The surface this nanobody covers on the Fiersviridae coat protein is a stretch of beta sheet edged by loops, where acidic and basic side chains sit among polar and hydrophobic ones.

Target: MSARTTLVINDRAGTPVAHTYSPDGDDANGVHLYSEKTTIPAGNPRFTARLPAASNGKYRPSLRLQVPVVQTSTINGVSTPVVVRTAYVEVNFTFDALSSTQERADAVGLMVNALAASQTQINDLVVNLSDIY

Starting nanobody: QVQLQESGGGLVQAGGSLRLSCTASGRTFSLLDMGWFRQAPGKDREFVAAIRWNGGSTDNAGSVKGRFTISRDNAKNTVYLQMNSLKPEDTAVYYCAATYWNGLREKEQYDYWGQGTQVTVSS

Backbone model:
Amino acid sequence: MSARTTLVINDRAGTPVAHTYSPDGDDANGVHLYSEKTTIPAGNPRFTARLPAASNGKYRPSLRLQVPVVQTSTINGVSTPVVVRTAYVEVNFTFDALSSTQERADAVGLMVNALAASQTQINDLVVNLSDIY
Amino acid sequence: QVQLQESGGGLVQAGGSLRLSCTASGRTFSLLDMGWFRQAPGKDREFVAAIRWNGGSTDNAGSVKGRFTISRDNAKNTVYLQMNSLKPEDTAVYYCAATYWNGLREKEQYDYWGQGTQVTVSS
């Protein structure tokens, strides 16, 4: 069991930028909350992780990421930061309760590598919104 | 740590409309899948509608499809249930529910519950 600490995650800028997601409290139901603190709290990116109890012989870990976009809106001559849209990412796993640690590690590794920038087909689908043929 | 409070219930004539609201405490509303359930006297609590944390999809029970619309306003930490064309069969206590996980049709999937608001539809 790991103690919860900060998550440092690079984006995919031309020079990758590290984003620090700090612990932001726990929920009583074992939901682990992290956020990147910014000067505009409503626009803080947030990451959640949960490992629910097994159900029907399966474990279903879940990860969710929210990345708001903040832009300035002028109201009565005053510039006010506003969240104009949010990117949402959800990763849900389903592992048989009898699965080995290596089986789960391999599944994670395959998905991480499938999302890599070098995987042109997947990036066309997800990032460029250009379907695969 | 999420507290839910329903409002907007009441007495309404058949064919009428009513809007329920449910306000969530704290800073995590935008992370929650939300649902509405209802319980008529002597019956089990049943699914009415659900909306995903990202607002990307909604789900309605067949008995209310086309009449009830679930929506959310993350800026107000509020989920709504717009109930149109109400029937006496819609009479029940309506409960707001929330979870950080996939909130679908099953009440067991929801971790947080409001205390409920009574809706009574007279003929």

All structures and binding effects here are computed predictions, not measurements. Numbering is sequential along each chain rather than by antibody convention, and residues are the binder's unless marked as the target's. Each variant is compared with the parent sequence, the best design so far.

In CDR3, Trp101 rests against target Pro52. Is binding up, down or flat after W101F?

Prediction: Up, and the mutation is kept. Phe101 lies across target Thr48, Ala49, Arg50, Ser62, Leu63 and Arg64. The smaller ring probably fits against the sheet more easily.

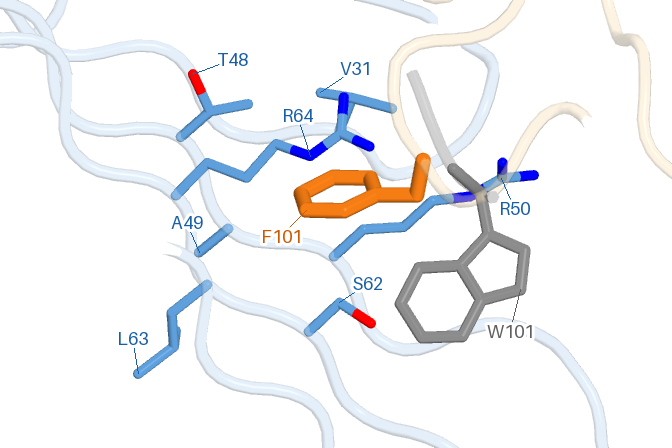
W101F near target Thr48, Arg50 and Arg64, with the old side chain gray, the new one orange and target residues blue. The close-ups each come from a single predicted structure, whose polar contacts are dashed; the discussion ignores those that don't recur across predictions.

Asp111, also in CDR3, touches target Asn29 and forms a salt bridge with target Arg50. Does D111L enhance affinity?

Prediction: No, it diminishes it, and Asp111 stays. The variant has no reliable modelled placement, so contacts cannot explain the drop.

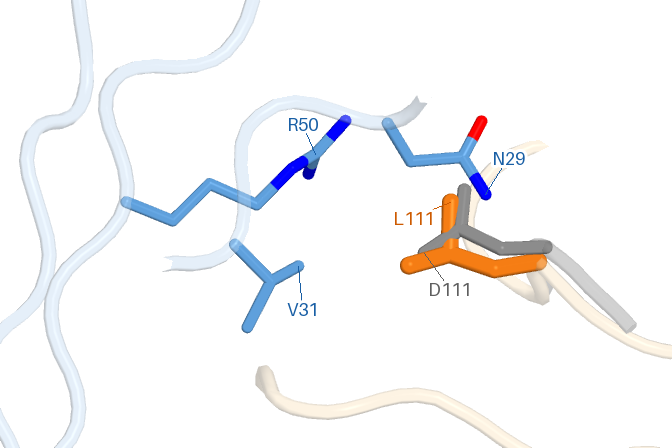
D111L beside target Asn29 and Arg50.

Asn54 in CDR2 meets target Tyr88, Phe101 covers the sheet, Gly103 has no steady partner, and Asp111 pairs with target Arg50. With N54S/F101S/G103I/D111L, does the binder hold on any differently?

Prediction: Yes, it holds far better, and all four mutations carry forward. Ser54 still meets target Tyr88, Ser101 and Ile103 graze target Arg64 and Arg60 respectively, and Leu111 lies against target Asn29 and Arg50. This variant alone cannot assign credit, but D111L hurt by itself, so its effect seems to depend on context.

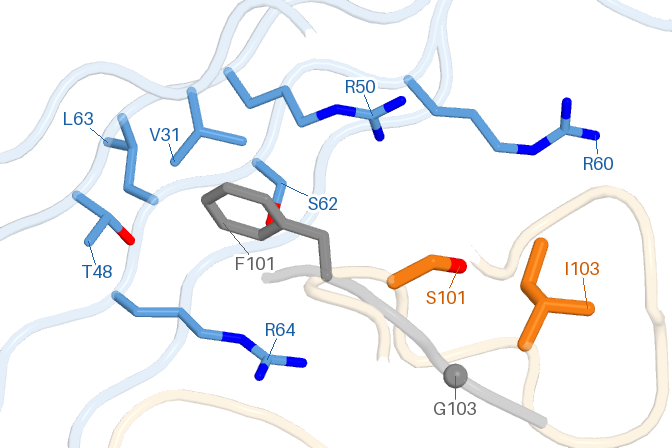
F101S and G103I near target Arg50, Arg60 and Arg64.

In CDR1, Thr28 skims target Leu33 and Arg46, and Ser30 hydrogen-bonds to target Arg46 and Gln66. In CDR3, Thr99 and Asn102 brush target Arg64. Any benefit from T28K/S30F/T99I/N102D?

Prediction: None; the set is a liability and is dropped. Lys28 gains a salt bridge to target Asp27, but Phe30 cannot make serine's side-chain hydrogen bonds, which may be part of the cost.

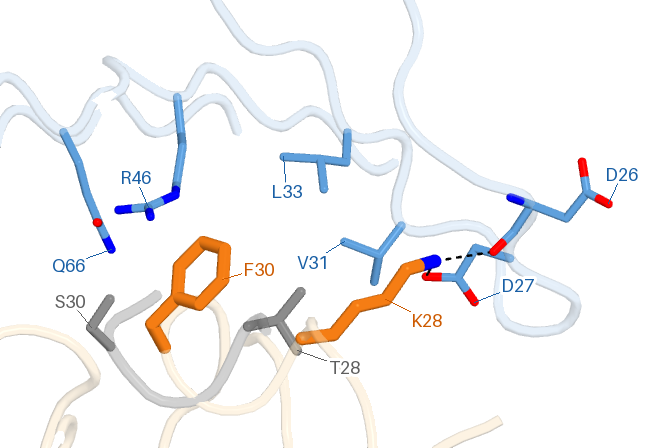
S30F and T28K with target Asp27, Arg46 and Gln66.

Lys107 in CDR3 makes no lasting contact with the target. Up, down or flat after K107P?

Prediction: Flat, so Lys107 remains. Proline finds no partner either, which probably explains the indifference.

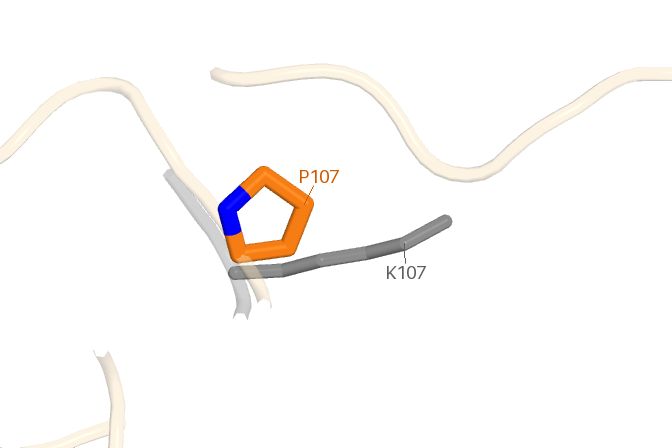
K107P, with no target residue near enough to draw.

Leu111 sits against target Asn29 and Arg50. Does the reversion L111D show enhanced affinity over the parent sequence?

Prediction: No, it is greatly diminished, and leucine stays. Asp111 restores the salt bridge to target Arg50, while Tyr100 loses its packing against target Thr48. With the loop's present sequence, nonpolar contact may be worth more than a charge pair that must shed water to form.

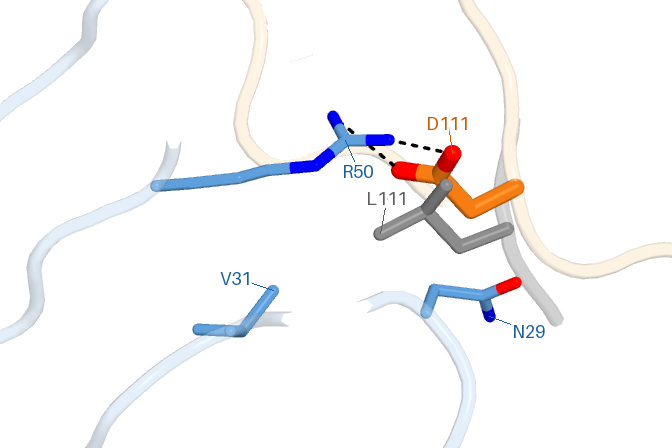
L111D beside target Asn29 and Arg50.

Leu32 in CDR1 only just reaches target Arg64. If we swap in L32Y, does the grip change?

Prediction: Yes, it tightens, and Tyr32 joins the parent sequence. It hydrogen-bonds to target Asp27, and Tyr100 gains a bond to the backbone of target Thr48. Tyrosine's hydroxyl likely suits this acidic spot, where leucine's side chain has nothing to donate.

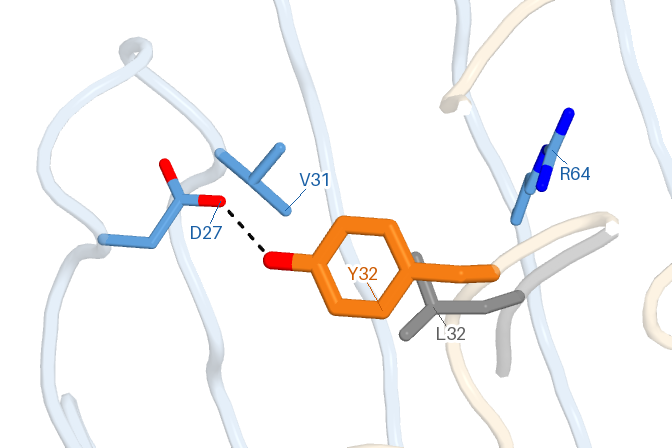
L32Y with target Asp27, Val31 and Arg64.

Ser101 makes glancing contact with target Arg64. Is anything gained from S101Q?

Prediction: No, binding suffers, and serine stays. Gln101 brushes target Arg50, Pro52 and Arg64, while Tyr100 loses contact with target Ser62. The longer side chain may disturb its neighbor without anchoring itself.

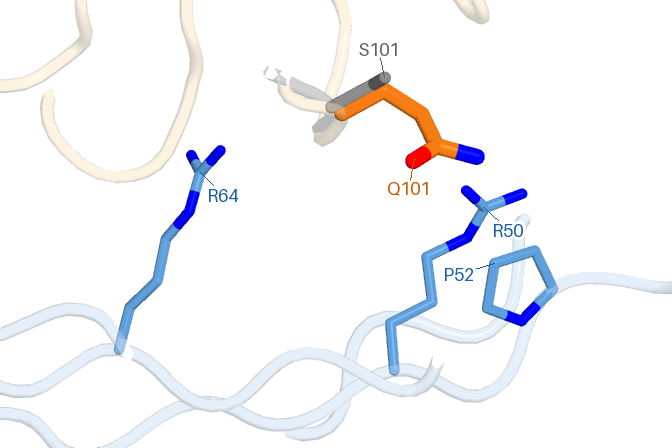
S101Q near target Arg50, Pro52 and Arg64.

Asp33 in CDR1 forms a salt bridge with target Arg64. Does binding rise, fall or stay level after D33T?

Prediction: It falls sharply, so Asp33 is retained. Neutral Thr33 has no stable contact. The negative charge probably matters twice, pairing with target Arg64 and easing that residue's repulsion of the binder's nearby Arg52.

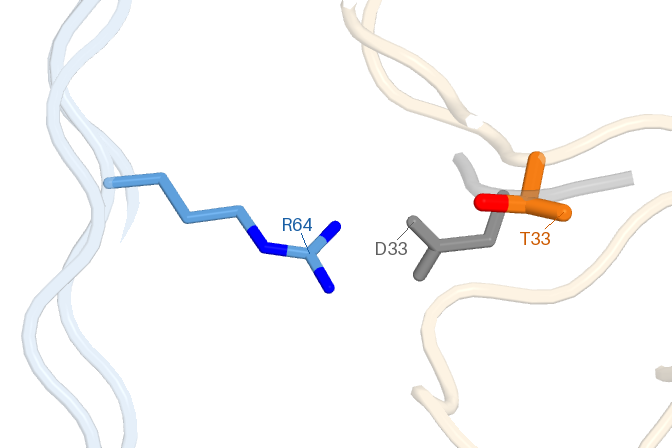
D33T beside target Arg64.

Tyr100 in CDR3 spans target Val31, Thr48, Arg50, Ser62 and Arg64, hydrogen-bonding to the threonine. Does Y100G improve affinity?

Prediction: No, affinity is much lower, and tyrosine stays. Gly100 hardly reaches the sheet, and Tyr32 loses its bond to target Asp27. The ring appears both to fill space and to support surrounding contacts.

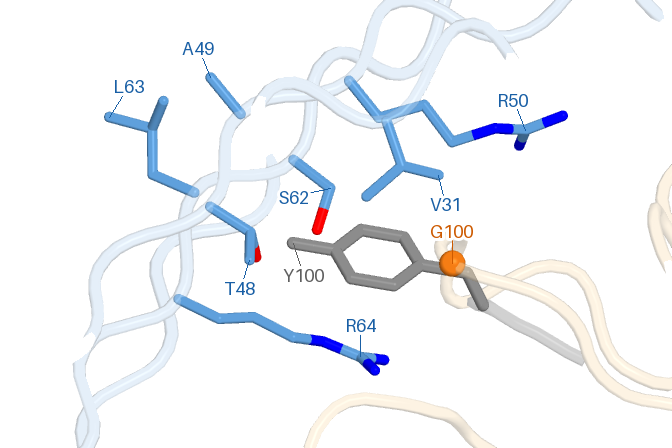
Y100G over target Val31, Thr48, Arg50, Ser62 and Arg64.

Tyr32 bonds to target Asp27, Asp33 and Arg52 pair with target Arg64 and Glu90 respectively, and Ser54 touches target Tyr88. Does Y32M/D33S/R52L/S54G alter the binder's hold?

Prediction: Yes, it weakens badly, and the variant is discarded. No dependable bound arrangement emerges. Removing the charged partners is a plausible cause, though the mutations cannot be separated.

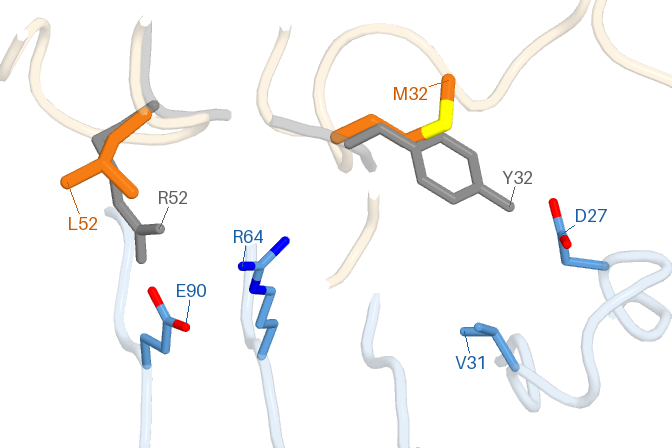
Y32M and R52L near target Asp27, Arg64 and Glu90.

Trp53 in CDR2 lies on target Arg64, Leu65, Gln66 and Tyr88. Ser54 shares that tyrosine, Ser101 grazes that arginine, and Leu111 meets target Asn29 and Arg50. Any benefit from W53I/S54M/S101Y/L111E?

Prediction: None; it is a heavy liability, and the parent sequence stands. The binder's position is too uncertain to read contacts. Losing the large ring and putting an acid at 111 are both suspects.

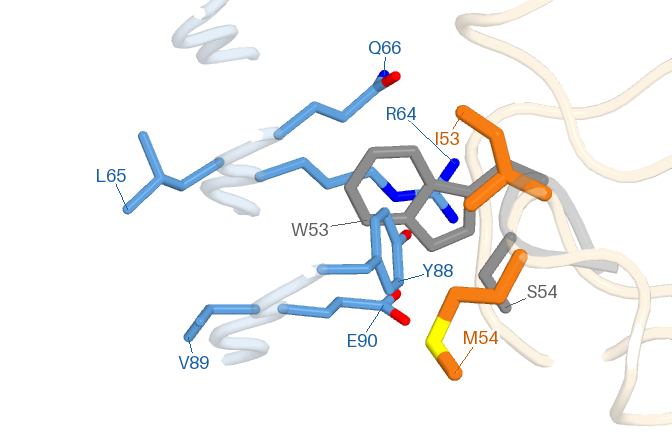
W53I and S54M with target Arg64, Gln66 and Tyr88.

Tyr32 and Arg52 engage target Asp27 and Glu90 respectively, Ile103 skims target Arg60, and Leu111 leans on target Arg50. Up, down or flat after Y32L/R52L/I103P/L111D?

Prediction: Far down, and nothing is kept. The complex cannot be modelled with confidence, but Y32L and L111D each remove a residue favored in a single-mutation comparison, and probably contribute.

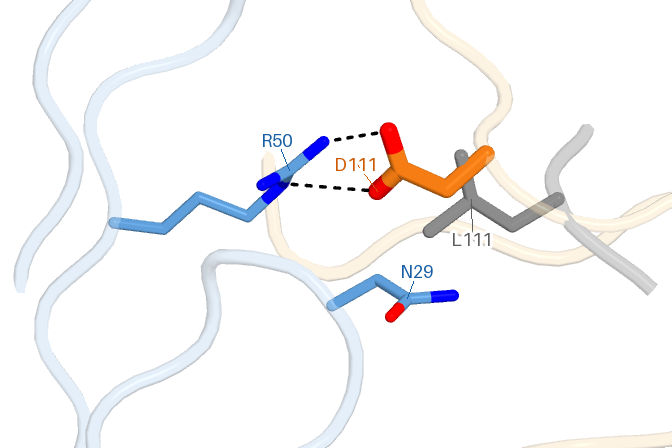
L111D next to target Asn29 and Arg50.

Ser30, Tyr32 and Arg52 have polar partners in target Gln66, Asp27 and Glu90 respectively, while Asn102 lightly touches target Arg64, Glu90 and Asn92. Is affinity enhanced by S30E/Y32R/R52E/N102Y?

Prediction: No, it is severely reduced, and the set is rejected. Without a trustworthy structure the cause is open, although Glu52 could repel target Glu90.

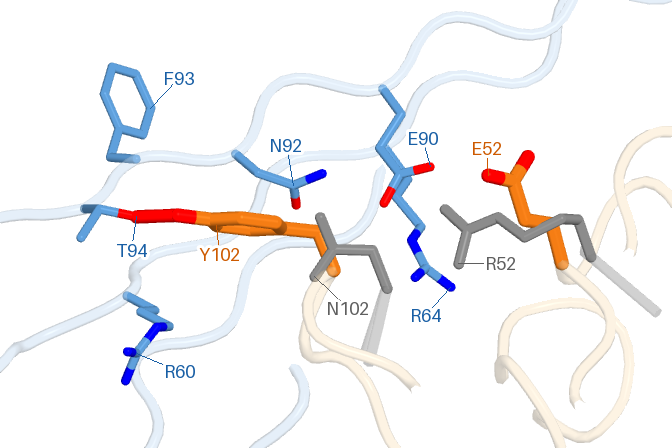
N102Y and R52E near target Arg64, Glu90 and Asn92.

Besides covering target Arg64, Leu65, Gln66 and Tyr88, Trp53 hydrogen-bonds to target Glu90. Does the binder hold differently with W53M?

Prediction: Yes, far more weakly, so tryptophan stays. Met53 keeps only target Arg64 and Tyr88. A flexible thioether apparently cannot replace the indole's broad face and hydrogen-bond donor.

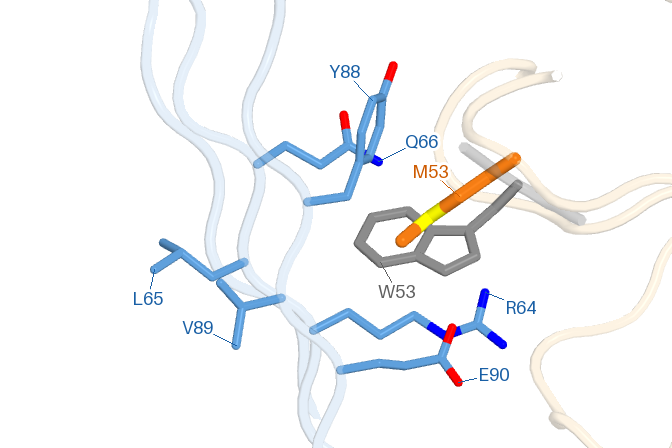
W53M among target Arg64, Gln66, Tyr88 and Glu90.

Leu31 in CDR1 nestles against target Leu33 and Thr48, Tyr32 bonds to target Asp27, Ser101 brushes target Arg64, and Leu111 contacts target Asn29 and Arg50. Any advantage in L31R/Y32L/S101F/L111D?

Prediction: None; the penalty is large, and the variant is set aside. Arg31 forms a salt bridge with target Asp24 but approaches the positive target Arg46. Leu32 has no partner, Phe101 meets target Pro52, and Asp111 pairs with target Arg50. These contacts seemingly fail to offset the repulsion and the loss of Tyr32 and Leu111.

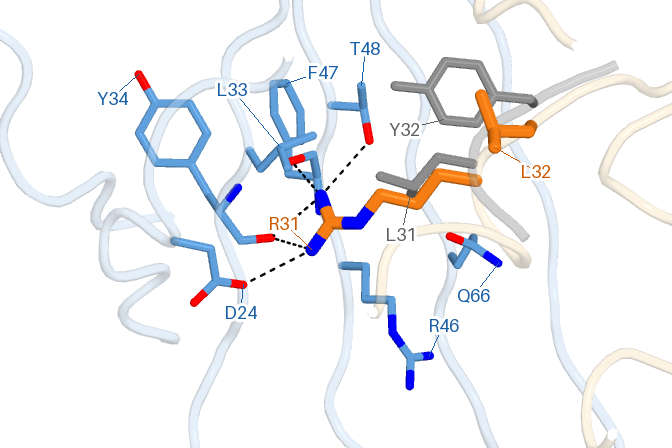
L31R and Y32L near target Asp24, Leu33, Arg46 and Thr48.

The best design overall carries L32Y/N54S/W101S/G103I/D111L. It is predicted to bind far better than the starting nanobody, with moderate confidence in the modelled interface.

Final nanobody: QVQLQESGGGLVQAGGSLRLSCTASGRTFSLYDMGWFRQAPGKDREFVAAIRWSGGSTDNAGSVKGRFTISRDNAKNTVYLQMNSLKPEDTAVYYCAATYSNILREKEQYLYWGQGTQVTVSS

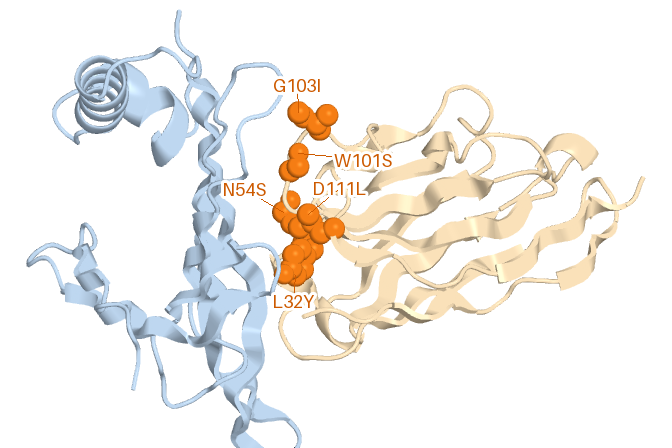
The final complex, with the target pale blue, the binder pale orange and side chains that differ from the start as orange spheres.

For this target, the predictions favor large aromatics on the sheet, Trp53 and Tyr100, each combining packing with hydrogen bonding. They also favor an acid at 33 facing target Arg64, tyrosine at 32 reaching target Asp27, and a small residue at 101. Leucine at 111 is preferred alongside Ser54, Ser101 and Ile103, though not when introduced alone.

Arg27 and Arg52 supply modelled salt bridges to target Asp24 and Glu90, Leu31 adds packing, and Ser30 and Tyr112 add hydrogen bonds, but none of these is tested individually. The predictions argue against shrinking the aromatic anchors, neutralizing Asp33, or assuming that an extra salt bridge means tighter binding.